The target is a HotDog ACOT-type domain-containing protein from Lactobacillaceae, and the sequence used may be a single domain of it.

Target sequence: MDNIFFKRQMADYFVTPSMLNHMNITHGGTILYNIDSAMGIFANSYCHSRTLTGRIDKFIFHKKSYVGDHINFCITLLKTTSKTLTIYAEVNRLSLNSSDMELIGEAVFTYVVVDKNLEPIIGAIKPYKLTNTKEISYVKAIKKRFGIN

The starting binder is an 86-residue helical minibinder: SLKREAKDLAAIYILIFRKGRLEALKRFRKHLRRKFKTEKELDELLKEKEKEIRKNAPPEEAEKIIKSAREIFEKVRKEIREREKQ

Here is the predicted structure of the unmutated complex.
């Protein structure tokens, strides 16, 4: 069976006029909003519990995007602790005129598992272990690049 | 709001029509199929979208765009009906 927490394609959308800043470039806050939402669903599906965004570790805007661009997130679980999940995403675009996917950003966020009262739960997260060498290499490279232990 | 969504949808569809790339249109159609849960939701938005297209394109072009859009959205409507039967 494939690991659905490795390079999982999640949450796509088209950039609309309402998502642009005054310079007609996609507002960075729109990308943050959408990727946080996608990663939250991803985290919930792993731990079968409610999660909250605990920390935005890093978010890099490599390139601008514009109205009509088709945005897609490719999401990978990096690690878990007793109460957190650290998640990486590639932010990719396809323009209306291109068939080639272009990396435009990267994100690393950390989510905290919480109960119905929004209090952290310790020990509710199954250990995350990778056995596939391709997946191990990918995750290891990202951890090294972003300084994640 | 419905009006903001209609303006956004109209702007995207005008761009897709003018650029003419089939692959972008297929991606957009697939996106719409995932977005709408009911035929009522789809119909309400399409009605407003056609008004926005007429406001934002020359009359002859607007009618071509609307005709093309209706053909595509009929496929989306059919898929919503299929989902509702399941």

The site comprises the target's strand from Asp12 to Val15, the adjoining Thr16, Pro17 and Ser18, a patch around Val67 and His70, and Leu94 with the loop that follows. All structures and outcomes here come from computer prediction, not from experiment. Below, residues are the binder's unless marked as the target's, and the starting design is the first lead.

## Mutant 1

Ile12 in helix 1 rests on target Thr16. Arg27 in helix 2 lies against target Leu94 and hydrogen-bonds to target His70 and the Ser95 backbone. What does I12M/R27K do?

It underperforms badly in silico, with no reliable bound arrangement. Lysine keeps the charge but may not reproduce arginine's hydrogen bonds, and methionine could also contribute.

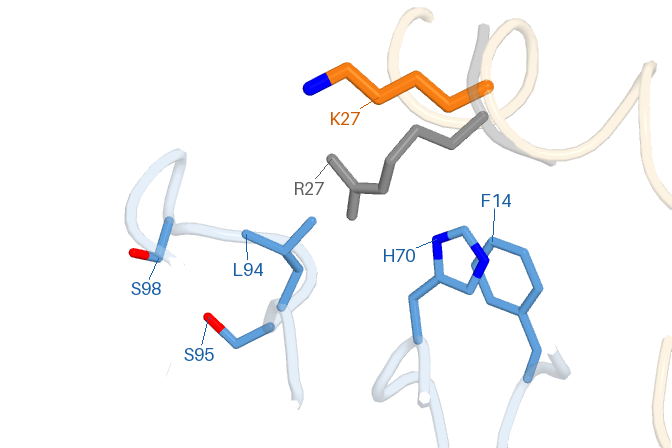
R27K overlaid on the lead's pose near target His70, Leu94 and Ser95, with the old side chain gray, the new one orange and target residues blue. The close-ups each come from a single predicted structure, whose polar contacts are dashed; the text counts only contacts that most of the models share.

## Mutant 2

Phe28 lies against target Phe14, next to Arg27 and its hydrogen bonds. How does R27G/F28Q fare?

It is predicted to bind worse, and its placement is uncertain. Glycine removes a side chain and can loosen a helix, while glutamine probably suits an aromatic partner poorly.

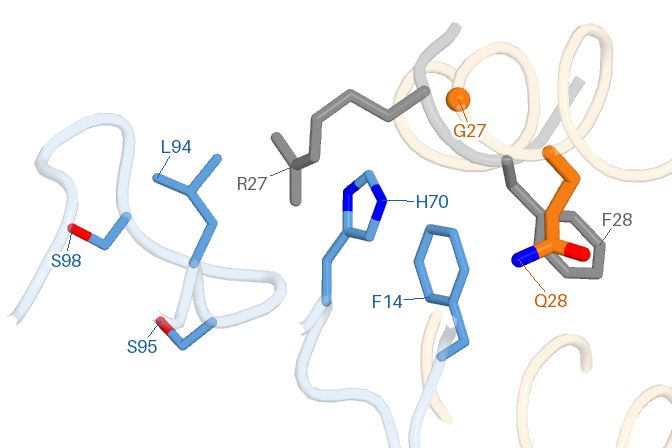
R27G/F28Q overlaid on the lead's pose near target Phe14, His70 and Leu94.

## Mutant 3

In helix 1, Arg4 touches target Ser18 and Ala11 meets target Pro17. What follows from R4Q/A11G?

A predicted loss follows, without a dependable docked structure. Removing alanine's methyl group may cost both packing and helix stability, though the arginine could matter too.

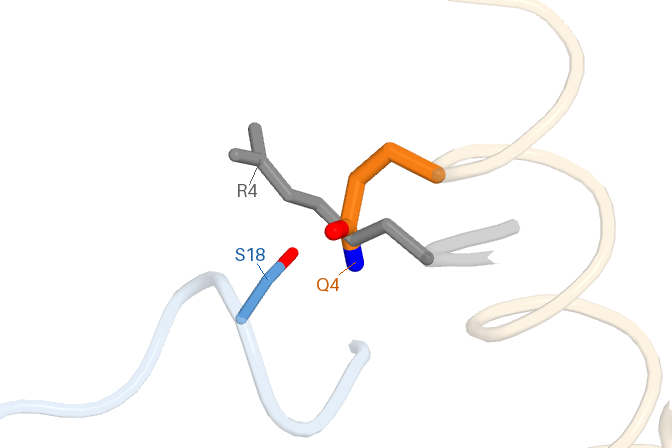
R4Q beside target Ser18.

## Mutant 4

Arg21, in the loop between helices 1 and 2, touches target Asn97, while Arg27 bonds to target His70 and Ser95. How does R21A/R27K compare?

It is inferior by the score and cannot be placed with confidence. Both R27K mutants lose ground, suggesting that charge alone is insufficient there, although neither isolates that substitution.

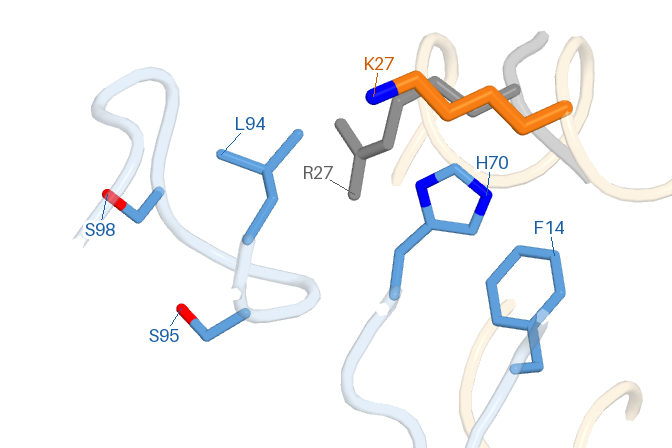
R27K near target His70, Leu94 and Ser95.

## Mutant 5

Ile12 contacts target Thr16, and Arg21 contacts target Asn97. What is the effect of I12W/R21T?

The mutant is expected to be a much weaker binder, and no trustworthy pose emerges. Tryptophan may be too bulky, and threonine lacks arginine's reach.

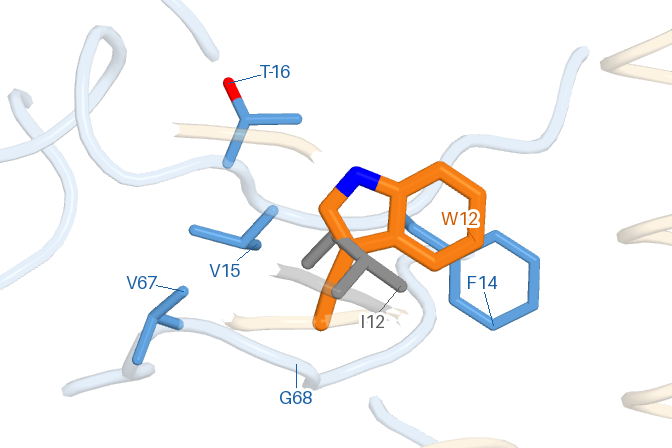
I12W near target Phe14, Thr16 and Val67.

## Mutant 6

Phe28 meets target Phe14, and Arg34, further along helix 2, forms a salt bridge with target Asp12. What comes of F28V/R34Y?

The predicted loss is large, and the binding mode is unresolved. Tyrosine cannot form the salt bridge, and valine probably covers the target's ring less well.

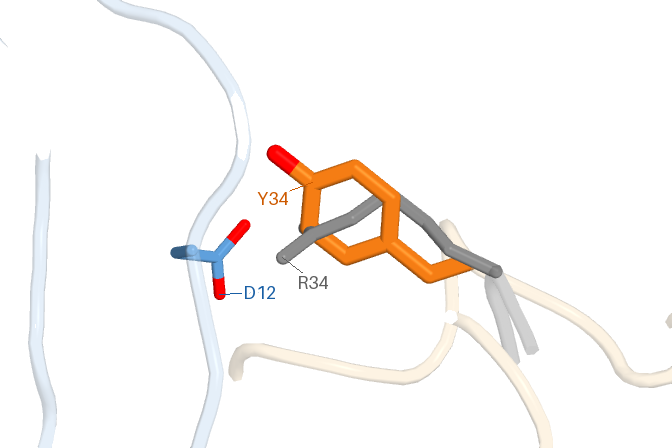
R34Y overlaid on the lead's pose beside target Asp12.

## Mutant 7

His31 sits against target Tyr13 and Phe14, whereas Leu45 in helix 3 has no lasting target contact. How does H31Y/L45F do?

It is predicted to bind far worse, with no convincing pose. Tyrosine's hydroxyl might fit poorly, or Phe45 might disturb the binder's own packing.

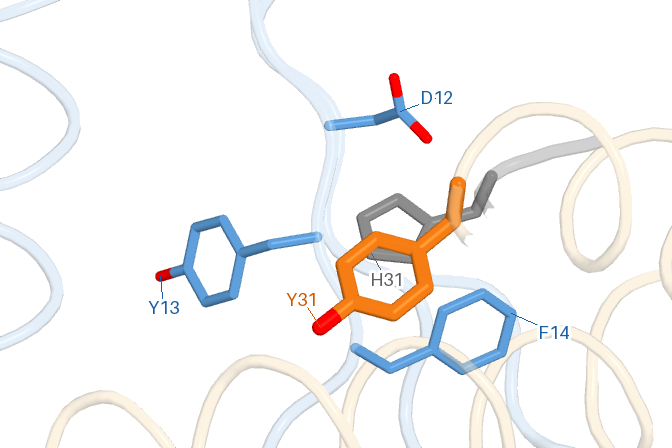
H31Y overlaid on the lead's pose near target Asp12, Tyr13 and Phe14.

## Mutant 8

The loop residues Phe36 and Ala57 make no steady contact with the target. What does F36M/A57V change?

The score is essentially level, so the starting design remains the current lead. Neither new residue engages the target. Elsewhere, Ile12 gains target Phe14 and Arg34 bonds to the target Asp12 backbone, while Ile16 and Ala24 lose target Leu96, shifts that may offset each other.

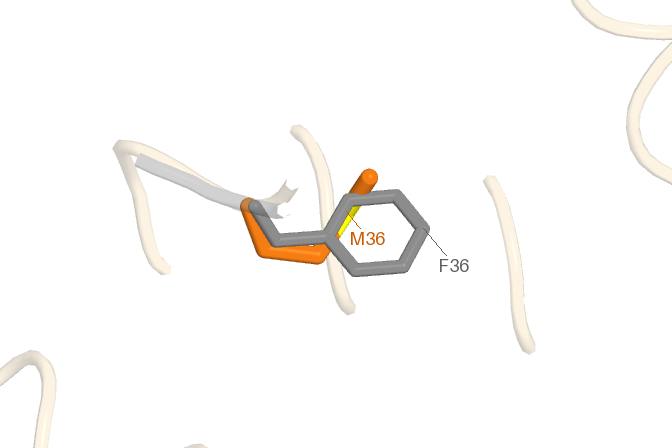
F36M, with no target residue close enough to draw.

## Mutant 9

Ile16 rests on target Leu96, and Glu23 has no regular target partner. What happens with I16E/E23R?

It is far inferior by the score, and its position on the target is unclear. A carboxylate against a hydrophobic surface is a plausible cause, though the charge reversal at position 23 may contribute.

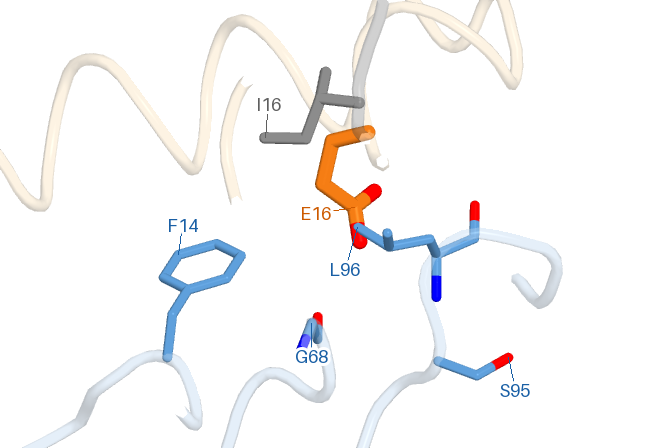
I16E overlaid on the lead's pose near target Phe14 and Leu96.

## Mutant 10

Ile12 touches target Thr16, and Ala24 in helix 2 touches target Leu96. Where does I12V/A24L land?

It outperforms the start by a wide margin in silico and becomes the current lead. Val12 contacts target Phe14 as well as Thr16, and Leu24 spans target Leu94 and Leu96. Ile16 shifts from target Leu96 to Phe14, Lys19 hydrogen-bonds to target Asn97, and Arg21 trades that residue for the target Ser95 backbone. Trimming one side chain while enlarging the other may seat the helices more snugly.

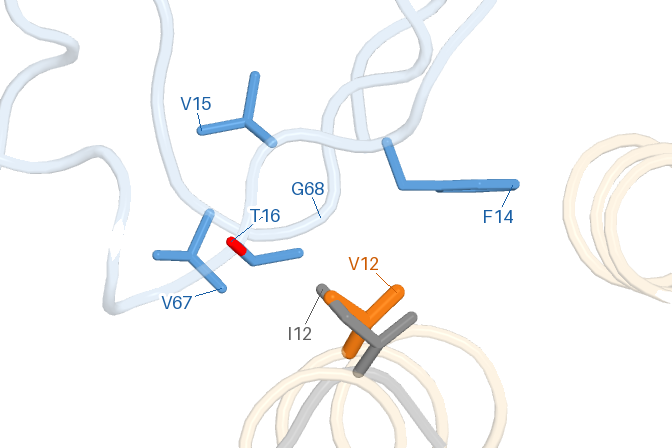
I12V near target Phe14, Thr16 and Val67.

## Mutant 11

Leu15 lies against target Val67 and Leu96, and Arg34 pairs with target Asp12. How does L15F/R34K perform?

A far weaker binder is expected, with no reliable complex. The rigid ring may crowd leucine's space, and lysine may pair with the aspartate less effectively than arginine does.

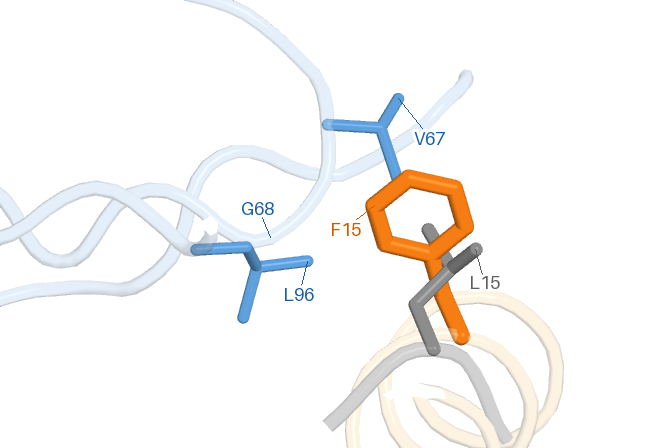
L15F near target Val67, Gly68 and Leu96.

## Mutant 12

Ile16 and Phe28 both press on target Phe14. What results from I16F/F28I?

It is predicted to bind much worse. Phe16 reaches target Phe14, Gly68 and Leu96, and Ile28 still meets target Phe14. Arg4 and Asp8 gain packing on target Ser18, but Lys19 loses its bond to target Asn97, and Arg21 loses target Ser95 and Leu96. The added bulk may push the binder away from the target's loop.

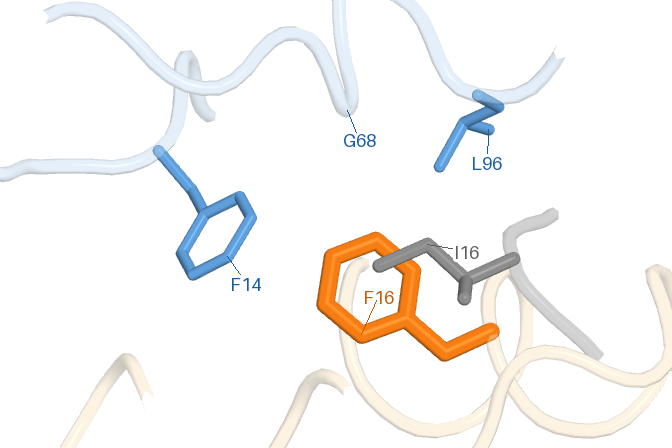
I16F near target Phe14, Gly68 and Leu96.

## Mutant 13

Asp8 hydrogen-bonds to target Thr16 and Ser18 and touches target Pro17. Leu15 contacts target Val67 and Leu96. What does D8G/L15F bring?

It brings a steep predicted loss and an uncertain pose. Aspartate is well suited to accepting hydrogen bonds at the start of a target helix, which glycine cannot replicate. Phe15 may share the blame.

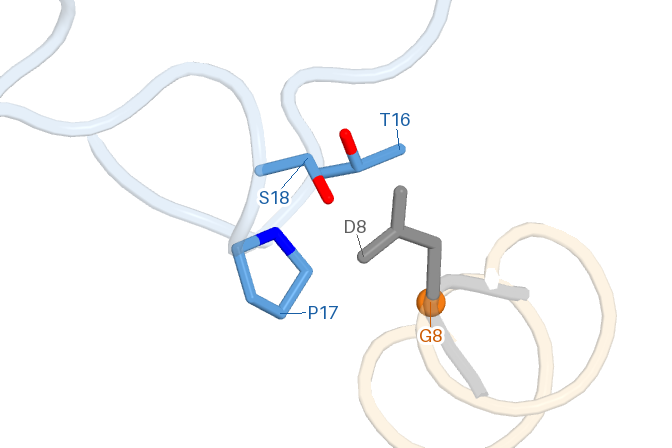
D8G overlaid on the lead's pose near target Thr16, Pro17 and Ser18.

## Mutant 14

Val12 meets target Phe14 and Thr16, while Leu24 meets target Leu94 and Leu96. How does V12A/L24I turn out?

It underperforms heavily in silico and finds no dependable placement. Alanine may leave a gap, and isoleucine, branching closer to the backbone, may not fill leucine's space.

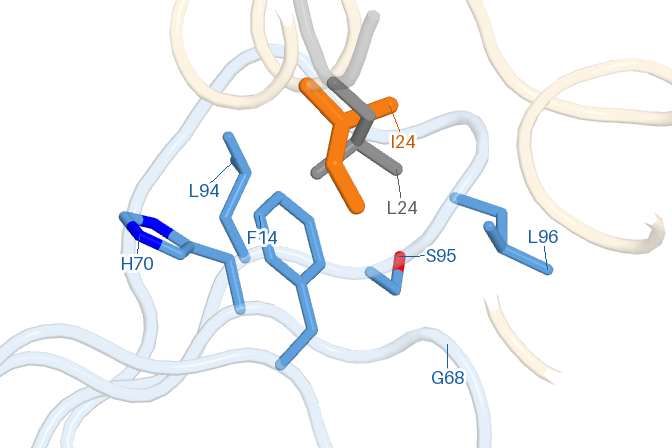
L24I near target Phe14, Leu94 and Leu96.

## Mutant 15

In the current lead, His31 touches target Phe14, and Lys49 in helix 3 has no stable target contact. What is the outcome of H31F/K49M?

It is superior by the score and takes over as the current lead. Phe31 contacts target Tyr13 and Phe14, while Met49 stays off the interface. A nonpolar ring plausibly suits these aromatics better than histidine or tyrosine, though Met49 could help indirectly.

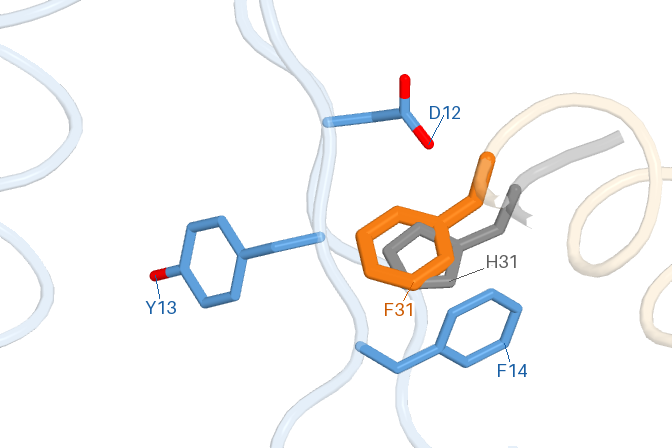
H31F near target Asp12, Tyr13 and Phe14.

## Mutant 16

Arg21 now touches target Leu96 and hydrogen-bonds to the backbone of target Ser95, Leu96 and Ser98. Arg34 binds target Asp12 through both side chain and backbone. What about R21Y/R34Q?

It is much inferior by the score. Tyr21 meets target Leu94 and keeps only the bond to target Ser98, while Gln34 merely grazes target Asp12. Weakened polar anchoring at both ends of helix 2 probably explains the drop.

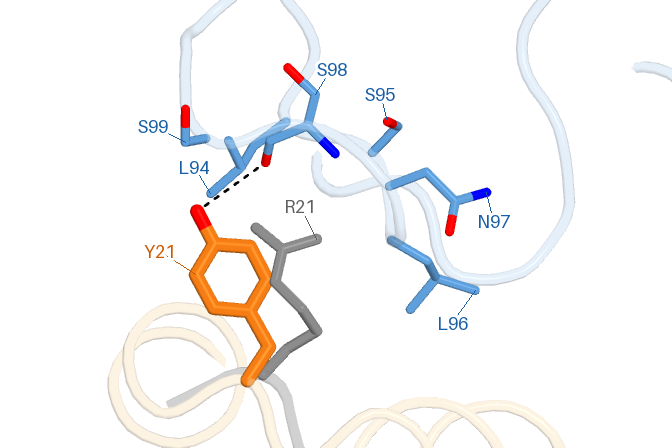
R21Y near target Leu94, Ser95, Leu96 and Ser98.

## Mutant 17

Leu15 bridges target Val67 and Leu96, and Lys19 hydrogen-bonds to target Asn97. How does L15W/K19F compare?

Much weaker binding is predicted. Both new rings rest on target Leu96, but the Val67 contact and the Asn97 bond disappear. As in the L15F mutants, an aromatic residue may be too large for position 15.

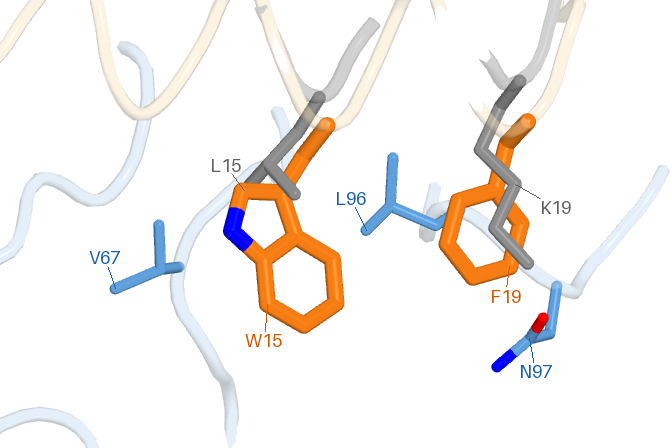
L15W/K19F near target Val67, Leu96 and Asn97.

## Mutant 18

Arg21 bonds along the target's loop backbone, and Leu24 covers target Leu94 and Leu96. What does R21Y/L24A yield?

It yields a large predicted loss. Tyr21 lies on target Leu96 and Ser98 and bonds to the target Ser99 backbone, while Ala24 only brushes target Phe14 and Leu96. Arg27 exchanges its bond to target His70 for bonds to the loop backbone, Leu15 loses target Leu96, and Glu23 loses target Leu94. The hydrophobic center is probably underfilled.

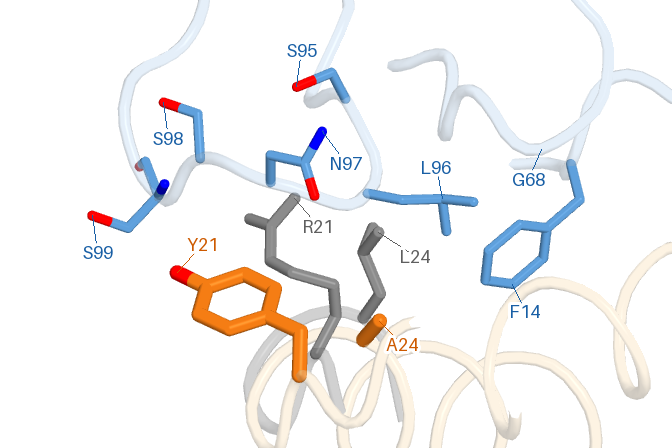
R21Y/L24A near target Phe14, Leu96, Ser98 and Ser99.

## Mutant 19

Neither Leu9 in helix 1 nor Leu42 in helix 3 keeps steady contact with the target. How does L9Y/L42A fare?

It is predicted to bind better and becomes the current lead. Tyr9 reaches target Thr16, while Ala42 remains off the interface. The ring probably extends the contact surface, although its effect cannot be separated from that of Ala42.

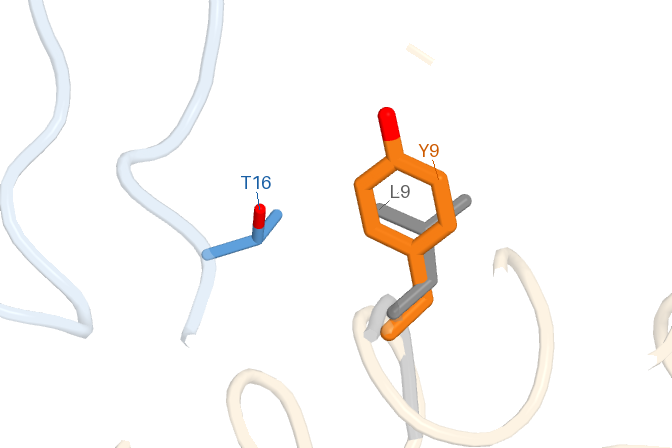
L9Y beside target Thr16.

## What the target wants

The best design overall carries L9Y/I12V/A24L/H31F/L42A/K49M. It far outperforms the start in silico, and its interface is predicted with confidence.

Final sequence: SLKREAKDYAAVYILIFRKGRLELLKRFRKFLRRKFKTEKEADELLKEMEKEIRKNAPPEEAEKIIKSAREIFEKVRKEIREREKQ

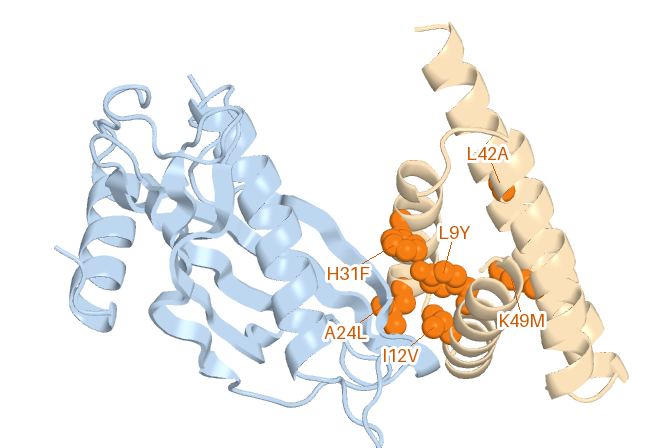
The final complex, with the target pale blue, the binder pale orange and side chains that differ from the start as orange spheres.

Because substitutions come in pairs, preferences at single positions are inferences. The predictions favor a closely fitted hydrophobic center. Val12, Ile16, Phe28 and Phe31 gather around target Phe14, while Leu15 and Leu24 cover target Val67, Leu94 and Leu96. Small Ala11 meets target Pro17, and Tyr9 adds a ring against target Thr16.

Around that center they favor specific polar partners: Asp8 for target Thr16 and Ser18, Lys19 for target Asn97, Arg21 for the target's loop backbone, Arg27 for target His70, and Arg34 for target Asp12.

They disfavor aromatic bulk at positions 15 and 16, a negative charge at 16, methionine, tryptophan or alanine at 12, alanine or isoleucine at 24, loss of the ring at 28, and glycine in the contacting helices. Replacing Arg21, Arg27 or Arg34 also accompanies predicted losses, even where lysine preserves the charge.